# Shaping a nanobody against a nuclease-related protein

The target is a nuclease-related domain-containing protein from Mammaliicoccus sciuri, possibly just one domain of it.

Target sequence: MNKIEYISYLKAIEGRTNLNIDQRKELYINQTGLEGEMYFKAILDTIVDVQYLYNLEIGTSNHIQIDFLVVSSSKIYIFEVKHYTGDWYFEEEYIKCTNSLRYPSPHIQVNKIENNIQSIVNTHNIPREIETFIIFTNSHFNLHGKRPLNQAILLPQELSRVPHLIDTNNQEANQEILNIFKQYESIYSTFYQKDINILEDQVASGLRCPNCRKLFTIVFKKTNITIDVVTVEKI

Starting nanobody sequence: DVQLQASGGGSVQAGGSLRLSCVASQNLFSFKSMGWYRQVPGSQRERVALIRGETLDYAGSVEGRFTISRDNAKNSIYLQMNNLKPEDSAVYYCRAHRNLFYWGQGTQVTVSS

The site joins an acidic stretch around the target's Asp45 and Asp49 to a strand carrying Tyr52 and Leu53, with a helix bearing Gln171 and Gln175 alongside. Our 113-residue binder meets it mainly through CDR3, its third binding loop. Numbering is sequential along each chain and follows no antibody scheme.

Every structure and binding outcome here comes from computation rather than experiment. Each design mutates the parent sequence, meaning the best binder so far, and is compared with it.

## 1. Arg98His, Asn99Asp and Leu100Ala

Problem: Do these CDR3 mutations improve binding?

Solution: No, predicted binding is far worse. In the parent sequence, Arg98 grazes target Asp45, Asn99 hydrogen-bonds to target Tyr52, and Leu100 rests against target Leu53. The variant has no reliable placement. Shrinking leucine may cost hydrophobic contact, but the mutations' effects cannot be separated.

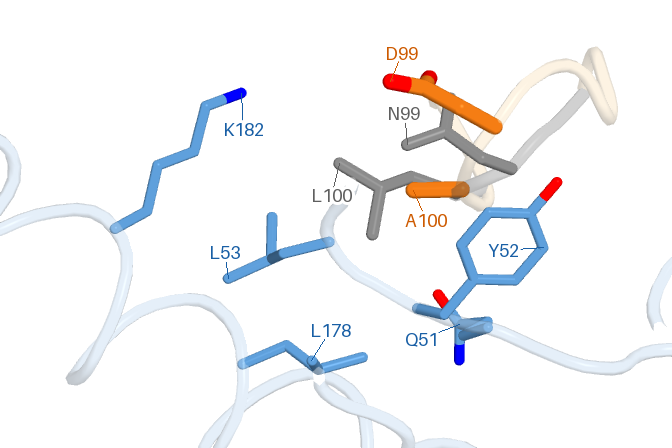
Asn99Asp and Leu100Ala overlaid on the parent pose, with old side chains gray, new ones orange, and target residues, including Tyr52 and Leu53, blue. These views use one predicted model apiece and draw its polar contacts as dashes; the text follows the consensus of the predictions, so the two can differ.

## 2. Asn99Gly

Problem: Does binding go down after Asn99Gly?

Solution: No, it is predicted to rise, and this becomes the parent sequence. Glycine keeps the backbone-to-backbone hydrogen bond with target Tyr52 but gives up asparagine's other contacts there. Hydrogen bonds from binder Phe101 to target Gln51 and binder Trp103 to target Gln175 also disappear. These losses do not explain the gain; perhaps glycine lets CDR3 turn with less strain.

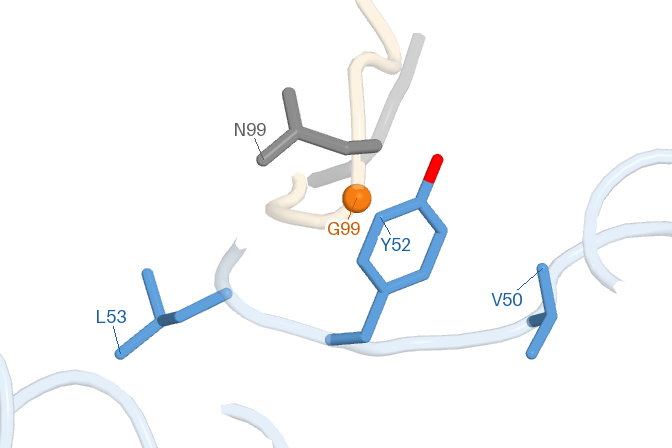
Asn99Gly beside target Val50, Tyr52 and Leu53.

## 3. Gly99Val and Phe101Tyr

Problem: Is this CDR3 pair harmful or helpful to the complex?

Solution: Very harmful, in the prediction. The parent's Gly99 bonds to the target strand, while its Phe101 nestles against target Asp49, Gln51 and Gln171. No convincing arrangement emerges for the variant. Branched valine could restrict the turn, or tyrosine's hydroxyl could fit poorly.

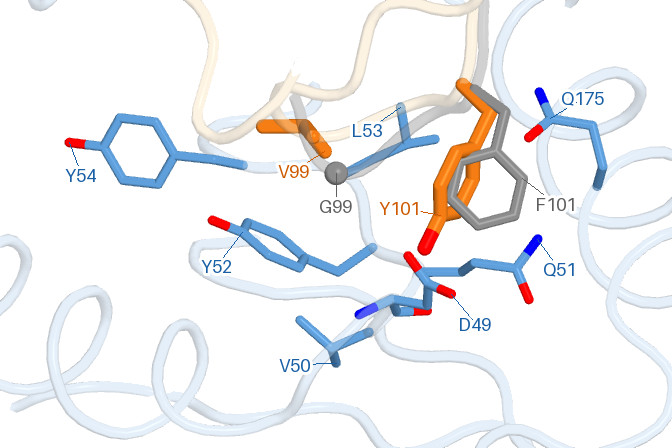
Gly99Val and Phe101Tyr overlaid on the parent pose near target Asp49, Gln51 and Tyr52.

## 4. Gly99Ser and Phe101Leu

Problem: Would this variant lose its grip on the target?

Solution: Yes, its modelled grip loosens greatly. Its position is too uncertain to tell whether the contacts of Gly99 and Phe101 survive. Even small serine has less backbone freedom than glycine, and leucine lacks phenylalanine's flat face. Either could matter.

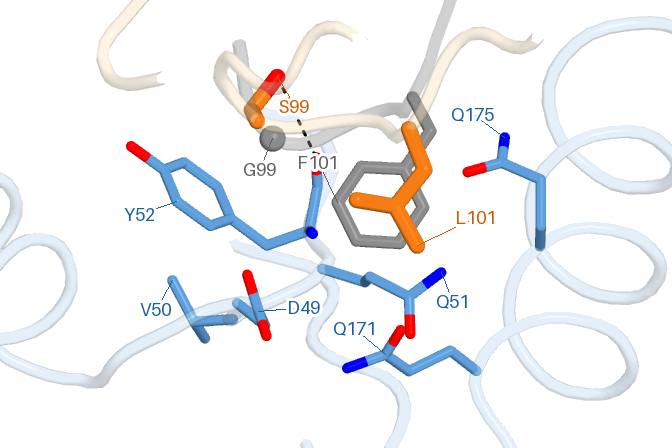
Gly99Ser and Phe101Leu with target Asp49, Gln51, Tyr52 and Gln171.

## 5. Lys32Asn and Arg95Tyr

Problem: Are these mutations likely to make the binder stickier?

Solution: No, it is expected to be much less sticky. In CDR1, Lys32 hydrogen-bonds to the backbone of target Asp45 and Ile47, whereas Asn32 bonds only to Asp45. In CDR3, Tyr95 replaces arginine's salt bridge to target Asp49 with a hydrogen bond.

Binder Arg52 picks up a salt bridge to that aspartate, and binder His97 settles against target Val50, apparently without compensating. Removing positive charges beside an acidic patch is a plausible cost.

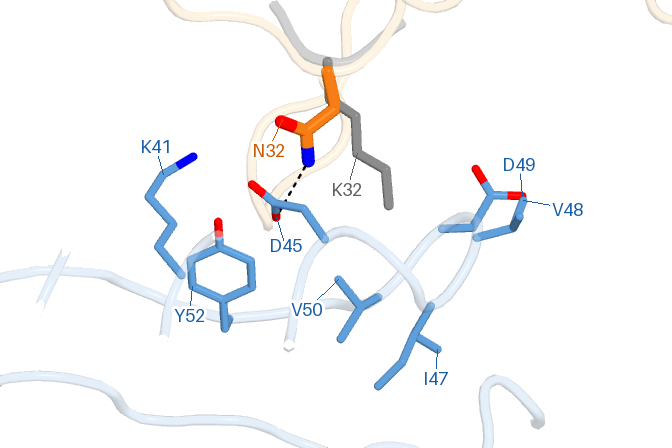
Lys32Asn near target Asp45, Ile47 and Asp49.

## 6. Gly99Leu

Problem: Consider Gly99Leu alone. Does it raise, lower or preserve binding?

Solution: It sharply lowers predicted binding. Where glycine pairs with the backbone of target Tyr52, leucine leaves no dependable complex to inspect. This time the loss belongs to position 99, suggesting that leucine is too bulky or cannot comfortably make the turn.

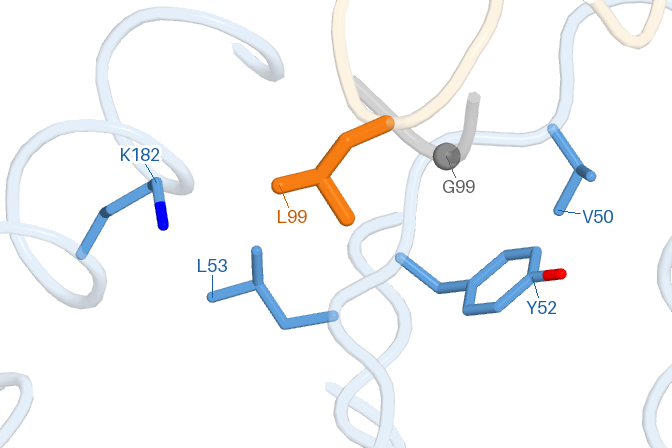
Gly99Leu beside target Val50, Tyr52 and Leu53.

## 7. Leu100Arg and Phe101Tyr

Problem: Does this pair make the nanobody bind better?

Solution: No, computed binding is far worse. The parent's Leu100 lies against target Leu53 and Leu178, a greasy patch that may suit charged arginine poorly. However, the variant has no trustworthy placement, and the hydroxyl added to binder Phe101 could also contribute.

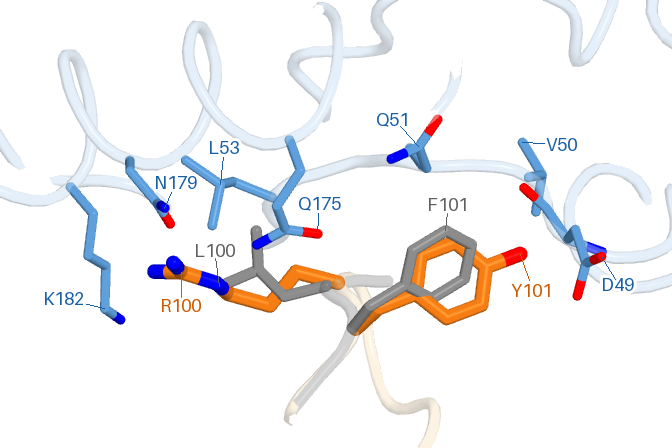
Leu100Arg and Phe101Tyr overlaid on the parent pose near target Gln51, Leu53 and Gln175.

## 8. Phe29Asp, Lys32Ser and His97Gln

Problem: Does binding fall after these mutations?

Solution: Yes, predicted binding falls. Binder position 29, in CDR1, makes no lasting contact before or after. Ser32 loses lysine's hydrogen bonds and only brushes target Lys41 and Asp45. Gln97 keeps histidine's bond to the backbone of target Val50 but no longer leans on Asp49.

Elsewhere, binder Tyr37, Arg47 and Arg52 gain contacts with target Asp49, Val48 and Asp45, respectively, while binder Gly99 loses its bond to target Tyr52. That may be a poor trade.

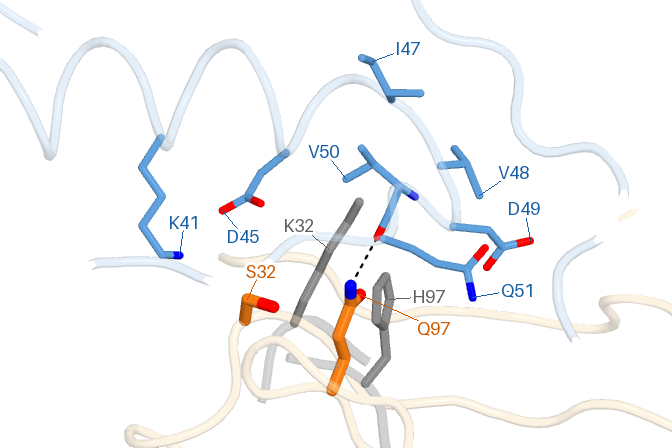
Lys32Ser and His97Gln with target Lys41, Asp45, Asp49 and Val50.

## 9. Gly99Leu and Leu100Pro

Problem: Do these neighboring mutations help or harm the complex?

Solution: They are predicted to harm it badly. The parent's contacts with target Tyr52, Leu53 and Leu178 give way to an unresolved interface. Gly99Leu is already costly alone, and proline, which stiffens the backbone, offers no rescue.

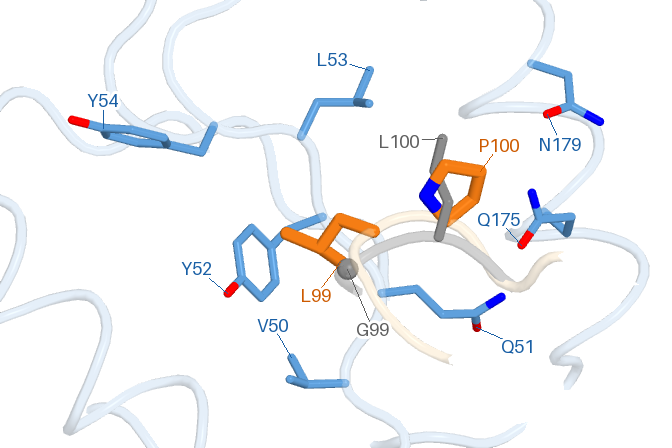
Gly99Leu and Leu100Pro overlaid on the parent pose near target Tyr52, Leu53 and Gln175.

## 10. Lys32Arg, Leu56Ile and Gly99Gln

Problem: Would these mutations loosen the binder's hold?

Solution: Yes, the predicted hold is far weaker. Arg32 keeps lysine's charge, and Leu56 in CDR2 has no regular target contact to lose. Suspicion therefore falls on replacing Gly99 beside target Tyr52, though nothing isolates that cause and the variant cannot be placed reliably.

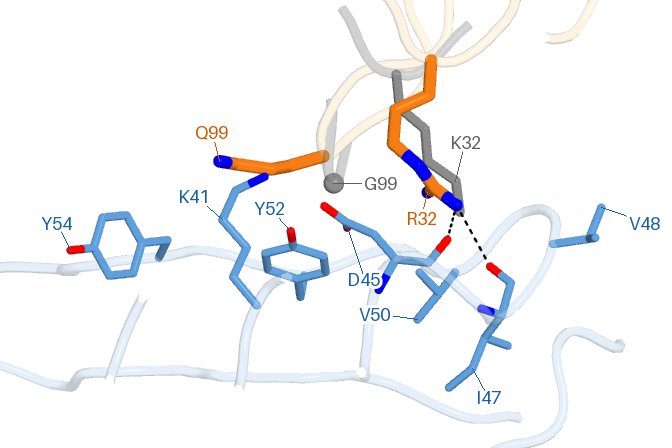
Lys32Arg and Gly99Gln with target Asp45, Ile47 and Tyr52.

## 11. Lys32Tyr, Arg95Val and Gly99Tyr

Problem: Is this combination likely to be stickier?

Solution: No, it is modelled as far less sticky. The replaced residues bond to target Asp45, Ile47, Asp49 and Tyr52, and no clear binding arrangement takes their place. Lost positive charge and a crowded CDR3 turn are both plausible reasons.

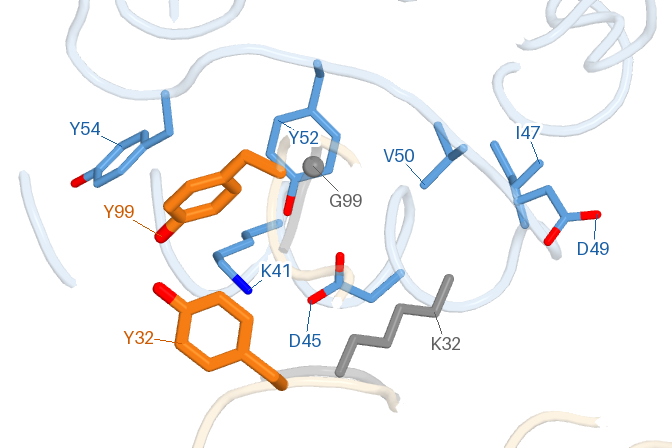
Lys32Tyr and Gly99Tyr with target Asp45, Asp49 and Tyr52.

## 12. Arg95Gly, Leu100Phe and Phe101Tyr

Problem: Consider these CDR3 mutations. Do they raise, lower or preserve binding?

Solution: They lower computed binding steeply. Glycine cannot reproduce Arg95's salt bridge to target Asp49, and the other mutations enlarge side chains facing the target's strand and helix. Without a credible structure, the cause stays open. The parent sequence still carries only Asn99Gly.

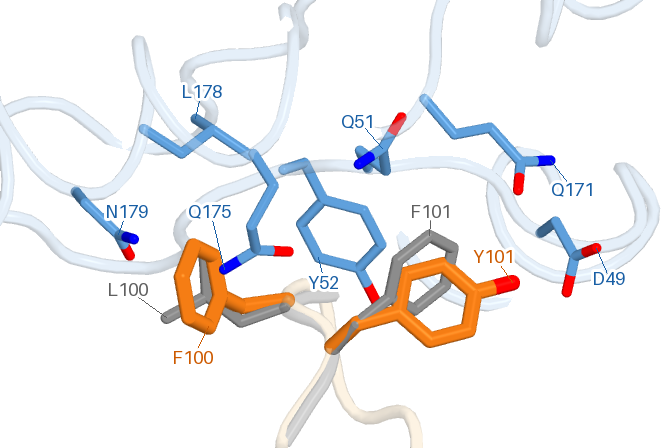
Leu100Phe and Phe101Tyr overlaid on the parent pose near target Gln51, Gln175 and Leu178.

## 13. Lys32Ser, Arg52His and His97Gln

Problem: Do these mutations, one in each binding loop, improve binding?

Solution: Yes, predicted binding rises greatly, and all three join the parent sequence. Binder Arg52 has no persistent contact, but His52 hydrogen-bonds to the backbone of target Asp45 and fits against Thr46 and Val48. Binder Ser32 touches target Asp45 without lysine's hydrogen bonds, and Gln97 retains histidine's contacts with target Asp49 and Val50. Framework Arg47 gains a salt bridge to target Asp49.

Design 8 shares Lys32Ser and His97Gln, so the compact His52 ring is an appealing explanation. But that design also carries Phe29Asp, so the comparison does not isolate histidine.

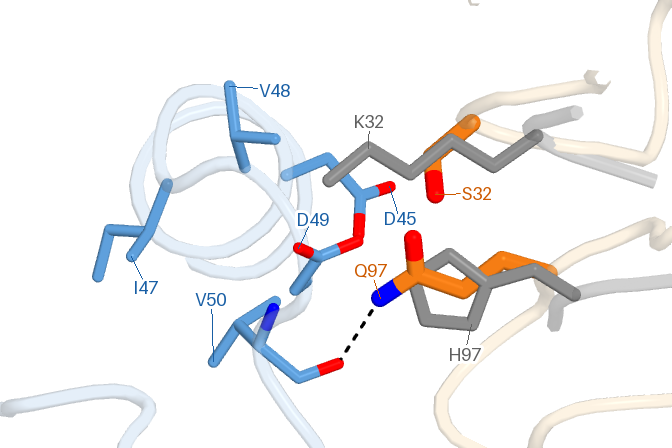
Lys32Ser and His97Gln with target Asp45, Asp49 and Val50.

## 14. Asp57Thr and Leu100Tyr

Problem: Does binding drop with this pair?

Solution: No, predicted binding goes up, and both mutations are kept. Position 57 in CDR2 has no stable target contact either way. Tyr100 preserves leucine's contacts with target Leu53, Gln175 and Leu178, reaches Asn179 and Lys182, and hydrogen-bonds to Asn179. Its backbone also pairs with target Tyr52, while binder Phe101 now presses against target Gln175.

A ring with a polar tip seems suited to this mixed surface, although Asp57Thr may contribute indirectly.

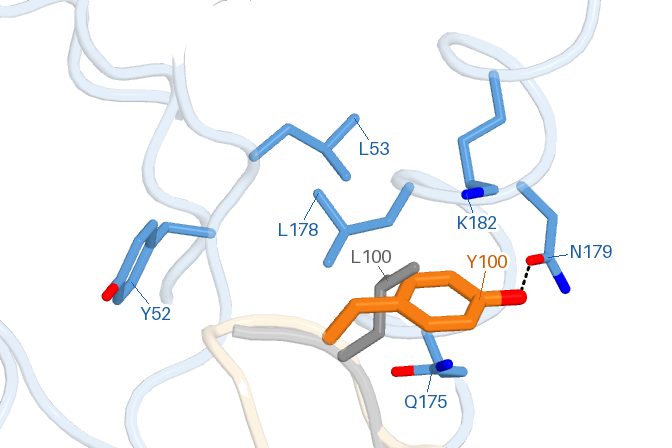
Leu100Tyr among target Tyr52, Leu53, Gln175, Leu178, Asn179 and Lys182.

## What this target wants

Design 14 is the best overall, combining Lys32Ser, Arg52His, Asp57Thr, His97Gln, Asn99Gly and Leu100Tyr. It has a confidently modelled interface and is predicted to bind far better than the start.

Final sequence: DVQLQASGGGSVQAGGSLRLSCVASQNLFSFSSMGWYRQVPGSQRERVALIHGETLTYAGSVEGRFTISRDNAKNSIYLQMNNLKPEDSAVYYCRAQRGYFYWGQGTQVTVSS

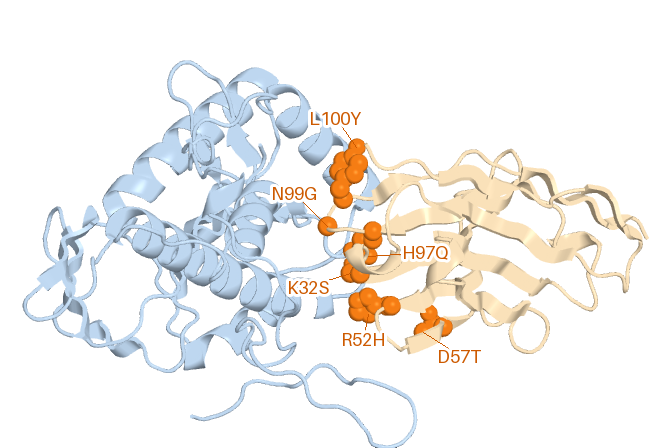
The final complex, with the target pale blue, the binder pale orange, and side chains that differ from the start as orange spheres.

The predictions favor a CDR3 that pairs its backbone with target Tyr52: glycine at binder position 99, tyrosine at 100 to span strand and helix, and phenylalanine at 101 against the target's glutamines. Around the acidic stretch, they favor binder Arg47 and Arg95 for salt bridges to target Asp49, with histidine at 52, small serine at 32 and hydrogen-bonding glutamine at 97 as a set.

The clearest thing to avoid is leucine at 99, and every other replacement of that glycine also appears in a poorly ranked design. The predictions likewise discourage replacing Arg95 or Phe101, though those mutations only ever appear alongside others.